Editing a minibinder against a bacterial PPC domain protein

Target, a bacterial PPC domain-containing protein: MIRSIETFCREASVQMATFSLIGSVRSFTIGGYDQKQQVYVTFTEQEPREIIACTGNVSLKDGNPVVHAHIALSDDQGNTLGGHLFSDTIIFAGEIDLQELEGSPLGRAYDTKTGLMLWKQATNEGEKNGDKHHKSNRTETQTR

Starting binder, 73 residues: RRRRQWLIFLAPSPDDDDDDDDDLFAVEVDEDGNVKSVLVLMRGADPGERRRRIEGMSGEAARALYAAFRSLR

Folding the sequences together gives this model.
Amino acid sequence: MIRSIETFCREASVQMATFSLIGSVRSFTIGGYDQKQQVYVTFTEQEPREIIACTGNVSLKDGNPVVHAHIALSDDQGNTLGGHLFSDTIIFAGEIDLQELEGSPLGRAYDTKTGLMLWKQATNEGEKNGDKHHKSNRTETQTR
Amino acid sequence: RRRRQWLIFLAPSPDDDDDDDDDLFAVEVDEDGNVKSVLVLMRGADPGERRRRIEGMSGEAARALYAAFRSLR
């Protein structure tokens, strides 16, 4: 799902975009950010879900297009869950409206205040890839 | 400001459920909704296999893609 969108952006030379996505997944991994411990707490389930909303953006990390997206999923009983979308989510069917943006590309860089990879304009402030903190069953840093 | 708009359809590849194996169909549209270009990504598929997978699609994604292709006429 996510990697397929990133591959499309490379092939189409898309460096900056916003998108919305609807459809369904075969399985998913979503996460919530623990702001105090500055780690994602993730949840994975091998169950089909409806994608009732997914919004994301495309920007550059080390010169490569990366997708950052949040998703809302529903079951067949109308229960909804959601969070930060992780790349091991597997699509069943997806429909995307992607809007490419003009101008200088935004990059992603580590923000020491939040511990997140945030947008910044054309500056090389130093990236702290090895300075990550976590307290979850699965250790992940935002790579999107 | 928008540069290009893409309508993109994702489906699993028939031979694998790895998310790196998704079939992807993209249609670039202008501000009037006319199709300007098409991009198709299918891992390891020749043109005949691509046609079979497109024709084997079902539901709203396949209809939208076929309608977009016909609007190029």

The site has two main parts. The binder's first strand pairs with the target strand running from Gly94 to Glu100, while its sheet covers a target helix bearing Ser4, Thr7, Phe8, Glu11 and Ala12. An acidic binder loop lies near the target's N-terminus and Arg26. All structures and binding changes here are computed predictions, not experimental observations. Each variant is compared with the template, meaning the best design so far, and edits always refer to the binder.

1. With L39Q and A61D, the complex is predicted to hold about as well as before. Leu39, in the binder's third strand, touches target Phe8, Glu11 and Ala12; glutamine keeps only Phe8. Helix position 61 hardly reaches the target. A new salt bridge from binder Arg51 to target Glu11 may offset the losses. The template stays.

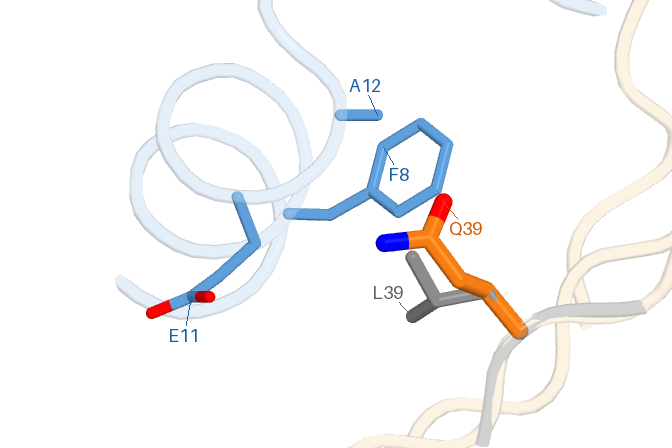
L39Q beside target Phe8, Glu11 and Ala12, with the old side chain gray, the new one orange and target residues blue. The close-ups each come from a single predicted structure, whose polar contacts are dashed; the discussion ignores those that don't recur across predictions.

2. In the R3P, W6F, F9V variant, the modelled interaction is strengthened. Pro3 still rests against target Glu100 and Glu102, despite losing arginine's salt bridge and backbone hydrogen bond. Phe6 keeps tryptophan's contacts with target Phe8 and Leu98 but leaves Ala12, and Val9 gives up target Glu95. Binder Arg4 gains backbone hydrogen bonds to target Gln99 and Glu100, so the strand's start may sit better, though no single edit can be credited. This becomes the template.

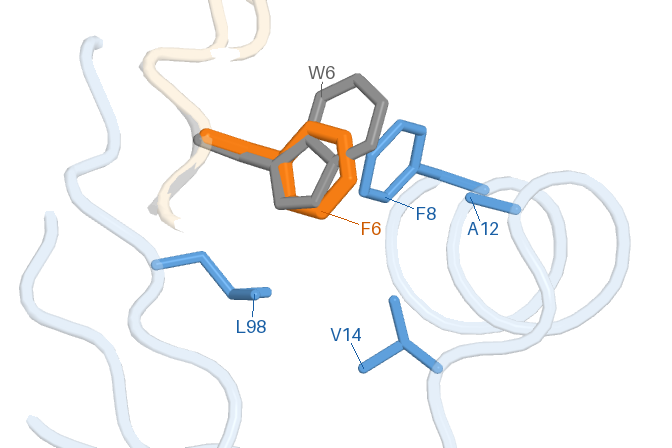
W6F with target Phe8, Ala12, Val14 and Leu98.

3. The predicted effect of R4N and L41F on binding is negative. Binder Arg4 spans both parts of the site, hydrogen bonding to the backbone of target Ala12 and forming a salt bridge with Glu100. Short, neutral asparagine keeps the strand pairing but loses both links. Phe41 touches the same helix residues as leucine, making position 4 the likelier cause. Neither edit is kept.

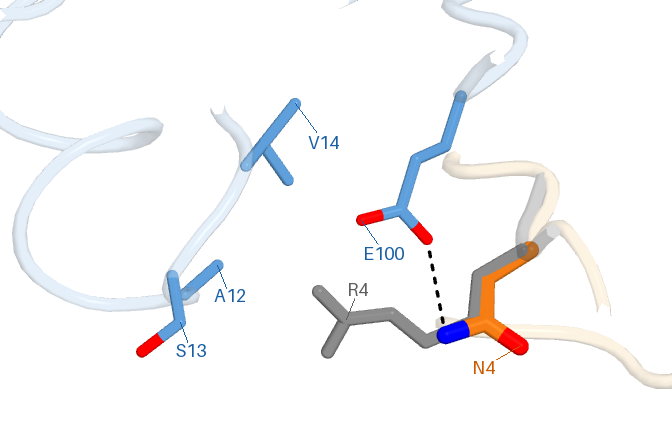
R4N with target Ala12, Ser13, Val14 and Glu100.

4. On this prediction, P3D, L10R and A11P would make binding much weaker, and no reliable complex emerges. In the template, Leu10 lies against target Ile91 and Ile96, an unwelcoming place for a charge. Proline at 11 could distort the pairing strand, and Asp3 would face the target's acidic Glu100 and Glu102. Any of these might be responsible.

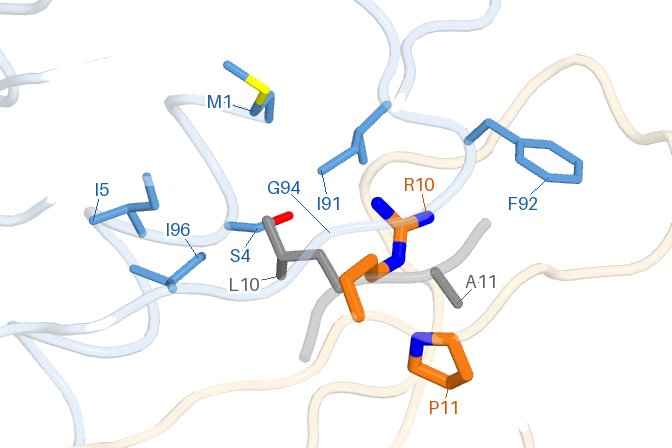
L10R and A11P near target Ser4, Ile91, Phe92, Gly94 and Ile96.

5. Between the template and the R4N, I8V, F69M variant, the template is by far the better predicted binder. The variant has no dependable placement. It removes Arg4 again, shortens Ile8 against target Phe8, Ile96 and Leu98, and replaces the helix residue touching target Glu95. The drop exceeds that in variant 3, so the accompanying edits probably matter.

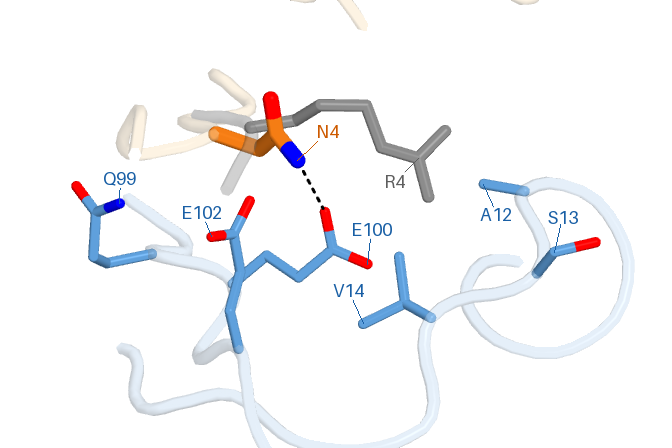
R4N with target Ala12, Ser13, Gln99, Glu100 and Glu102.

6. Variant F6A, I8E, R43H is predicted to lower affinity sharply, leaving its position on the target uncertain. Binder Phe6 and Ile8 both cover target Phe8 and Leu98. Stripping away one side chain and charging the other plausibly ruins this hydrophobic core. Loop residue Arg43 only grazes target Thr7 and is a weaker suspect.

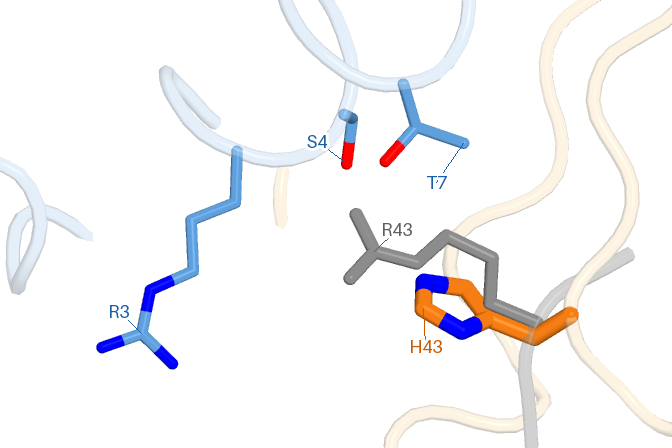
R43H, overlaid on the template's pose, near target Arg3, Ser4 and Thr7.

7. Owing to R4Y, Q5A and L24Q, the modelled complex weakens greatly and has no trustworthy arrangement. Besides replacing Arg4, the edits remove the group on Gln5 that hydrogen bonds to target Asp97, and put a polar amide where Leu24 meets target Ser4 and Phe8. Their contributions cannot be separated.

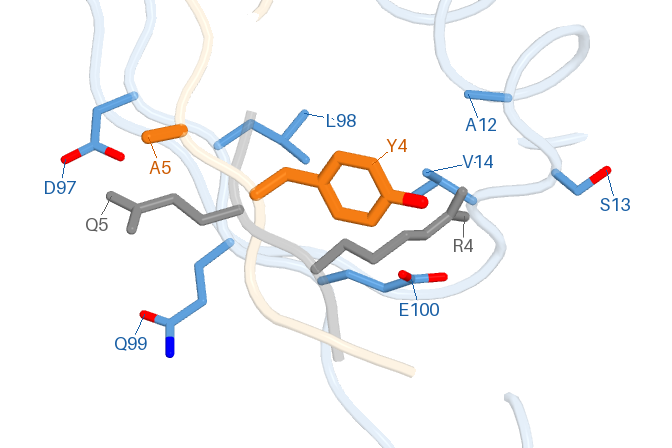
R4Y and Q5A with target Ala12, Asp97, Gln99 and Glu100.

8. In the R4D, L10E, F69M variant, the predicted interaction is severely weakened, with no convincing docking. Asp4 would bring a like charge to target Glu100, and Glu10 would put a carboxylate against target Ile91 and Ile96. With variant 4, this suggests position 10 dislikes either charge. Losing Phe69 beside target Glu95 may also count.

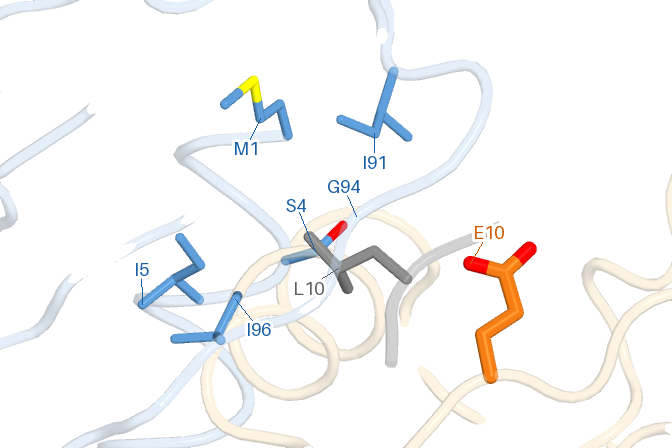
L10E, overlaid on the template's pose, near target Ile91, Gly94 and Ile96.

9. The computed effect of R4Q, F25I and R43K is strongly negative, and the binder cannot be placed reliably. Phe25 has no lasting target contact and Arg43 very little, which points toward Arg4: glutamine cannot reproduce its salt bridge to target Glu100. An effect of F25I on the binder's own fold remains possible.

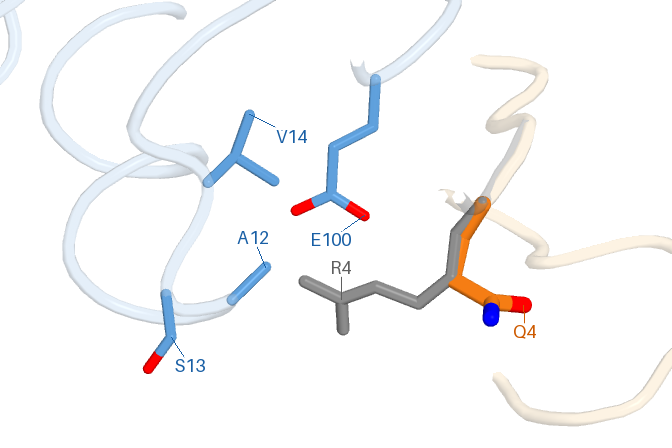
R4Q with target Ala12, Ser13, Val14 and Glu100.

10. By prediction, F6P, A26K and L41F would make binding far weaker, with no credible bound structure. Proline lacks the backbone NH for strand pairing opposite target Leu98, and it removes the ring that covers target Phe8. Lysine would put a long, charged chain where little Ala26 meets that same Phe8. Phe41 is compatible with docking in variant 3, so it seems less suspect.

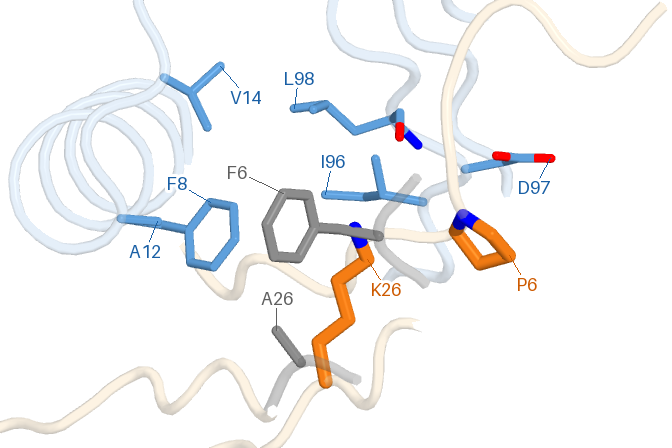
F6P and A26K, overlaid on the template's pose, with target Phe8, Ile96 and Leu98.

11. Of the template and the I8V, L72V variant, neither is clearly the better predicted binder. Val8 loses target Leu98 but keeps Phe8, Ile96 and the strand pairing, while helix position 72 gives up only a glancing contact with target Glu95. A smaller hydrophobe thus seems tolerable at 8, and I8V alone is unlikely to explain variant 5. The template stays.

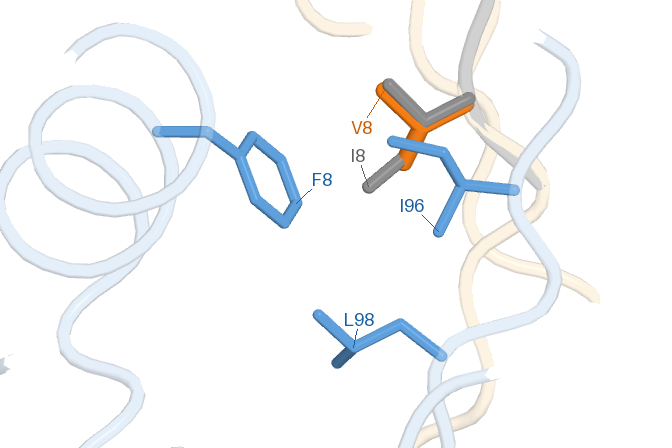
I8V with target Phe8, Ile96 and Leu98.

12. Variant D21Q, D22A, R43K comes out as affinity-enhancing in the model. Asp21 has no stable contact, whereas Gln21 hydrogen bonds to target Thr7. Ala22 loses aspartate's bonds to target Met1 and Ser4 but reaches Ser4 through its backbone, and binder Asp20 now pairs with the backbone of target Met1. Lys43 sits clear of the target. The less acidic loop may fit the helix's start better. All three edits carry forward.

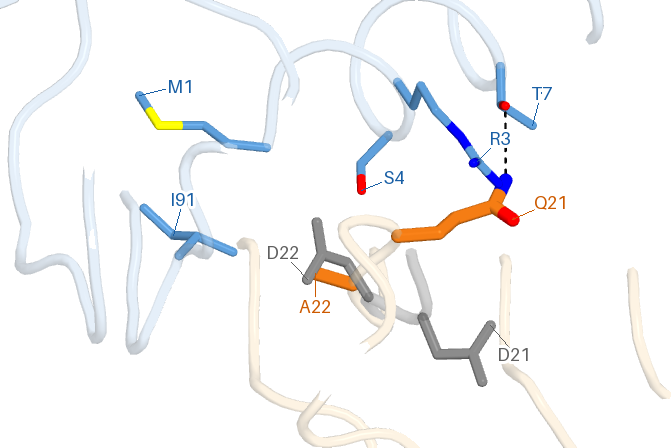
D21Q and D22A with target Met1, Arg3, Ser4 and Thr7.

13. Owing to A11L and D17P, the predicted complex strengthens. Ala11 merely brushes target Phe92, while the longer leucine reaches Ala93. Asp17 is by now only loosely near target Arg26; Pro17 lies against it and accepts a backbone hydrogen bond. Added packing and a stiffer loop could both help. This is the new template.

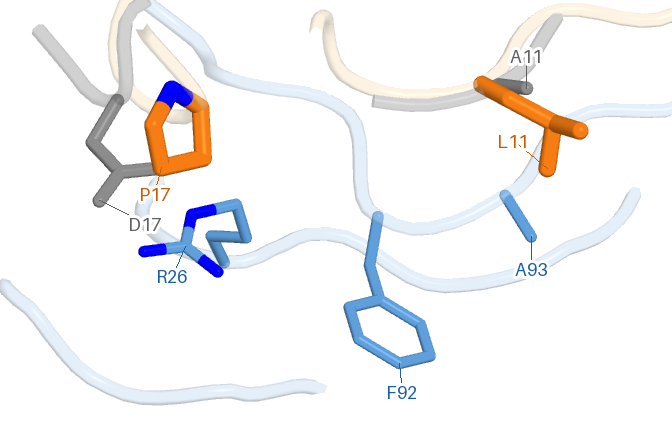
A11L and D17P with target Arg26, Phe92 and Ala93.

14. In the Q5M, D20R, L24I variant, the modelled interaction is roughly preserved. Arg20 swaps a salt bridge with target Arg3 for one with Asp88, at the price of lying near Arg3's like charge. Met5 loses the hydrogen bond to target Asp97, and Ile24 adds target Ser4 and Thr7 to its Phe8 contact. Gains and losses appear to cancel, and the template stays.

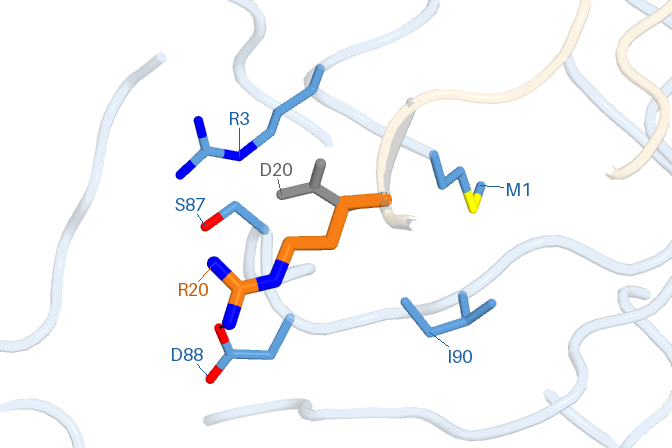
D20R with target Met1, Arg3, Asp88 and Ile90.

15. The expected effect of P3K, R4Y and R51Y on binding is strongly negative. Lys3 moves to target Gln99, abandoning proline's contacts with Glu100, Leu101 and Glu102. Tyr4 hydrogen bonds to target Glu102 but loses the links to Ala12 and Ser13 and the Glu100 salt bridge. Tyr51, in the fourth strand, still touches target Glu11 but cannot pair with its charge. Neutral hydrogen bonds seem poor substitutes here, and the edits are dropped.

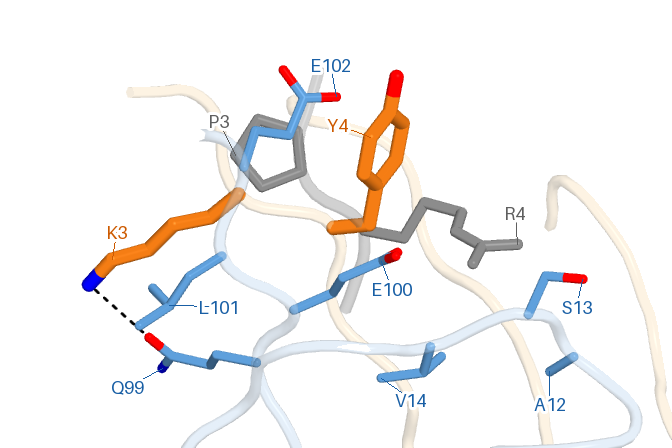
P3K and R4Y with target Ala12, Ser13, Gln99, Glu100 and Glu102.

16. On this prediction, L41I, E49L and M57P would make binding stronger. Ile41, in the third strand, keeps target Thr7 and Glu11 but loses Phe8, and loop positions 49 and 57 stay off the target. The contacts do not explain the gain, which might arise within the binder's fold. The variant becomes the template.

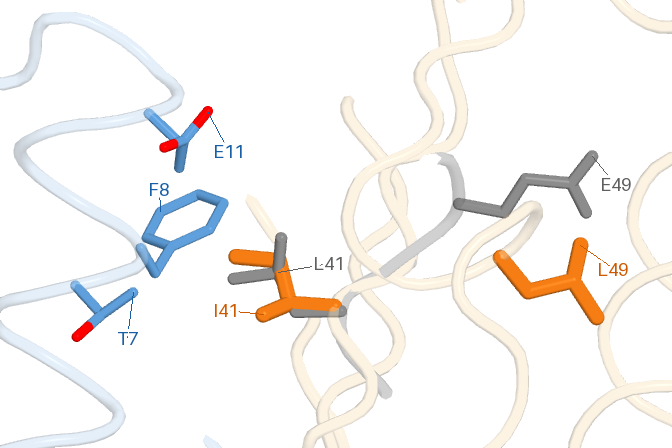
L41I and E49L, shown with target Thr7, Phe8 and Glu11.

17. Comparing the template with the A22D, A62V, A67E variant, the model prefers neither. Restored Asp22 adds hydrogen bonds to target Met1 and Ser4 and touches Ile91, while both helix edits lie away from the target. The extra contacts bring no evident benefit, which also cautions against crediting D22A for variant 12. The template stays.

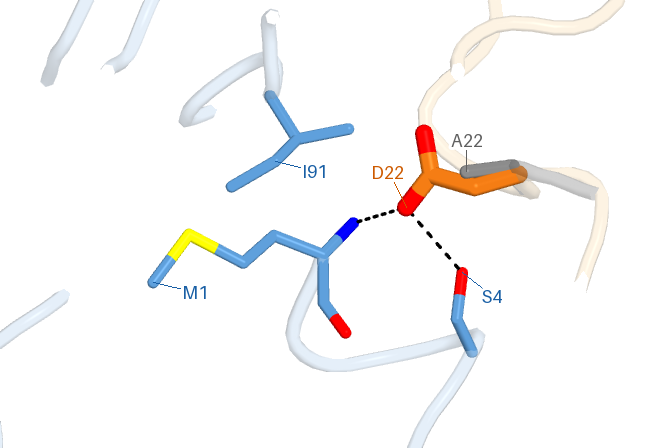
A22D with target Met1, Ser4 and Ile91.

18. Variant R4I, L10Y, L39I is modelled as strongly affinity-lowering, without a reliable binding mode. Isoleucine cannot make Arg4's polar side-chain links, and tyrosine may be too bulky where Leu10 fits among target Ser4, Ile91 and Ile96. L39I is a milder change beside target Phe8, though it is not tested alone.

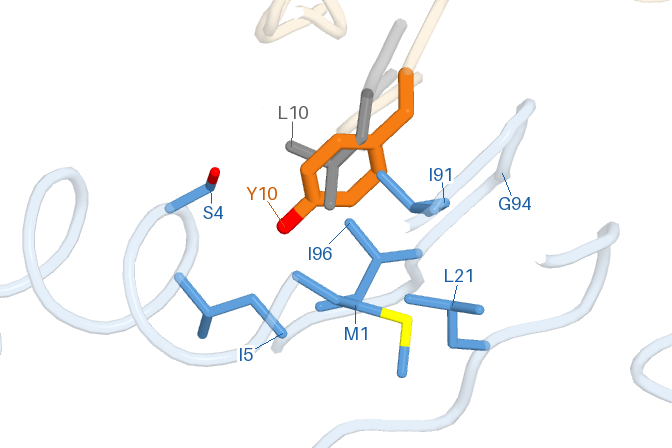
L10Y with target Ser4, Ile91, Gly94 and Ile96.

The best design overall is variant 16, which carries R3P, W6F, F9V, A11L, D17P, D21Q, D22A, L41I, R43K, E49L and M57P. It is predicted to bind far better than the start, with a confidently modelled interface.

Final binder: RRPRQFLIVLLPSPDDPDDDQADLFAVEVDEDGNVKSVLVIMKGADPGLRRRRIEGPSGEAARALYAAFRSLR

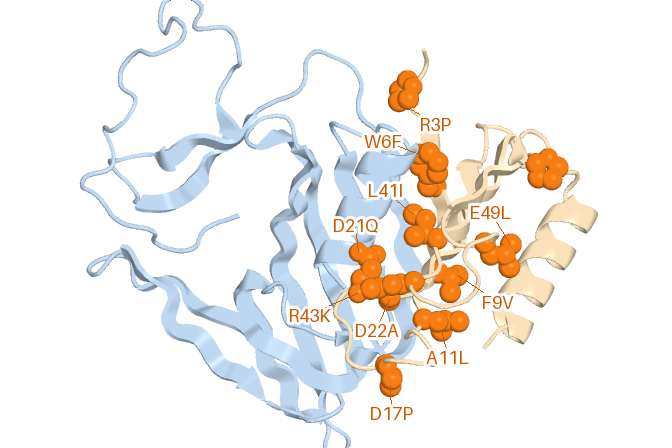
The final complex, with the target pale blue, the binder pale orange and side chains that differ from the start as orange spheres.

The predictions favor an unbroken binder strand paired with target Gly94, Ile96, Leu98 and Glu100, carrying hydrophobic side chains: phenylalanine at 6, isoleucine or valine at 8, and leucine at 10. Binder Leu24, Ala26 and Leu39 complete the cover over target Phe8. At the rim they favor Arg4, linking target Glu100 to the end of the helix. Every variant replacing it fares worse, although none changes it alone. Arg51 opposite target Glu11 may help similarly.

Pro3, Leu11, Pro17, Gln21 and Ile41 belong to favored combinations, while positions 5, 20 and 22 appear more forgiving. The predictions argue against charges at 8, 10 or 26, a bulky ring at 10, proline within the pairing strand, and giving up the arginines that face the target's glutamates.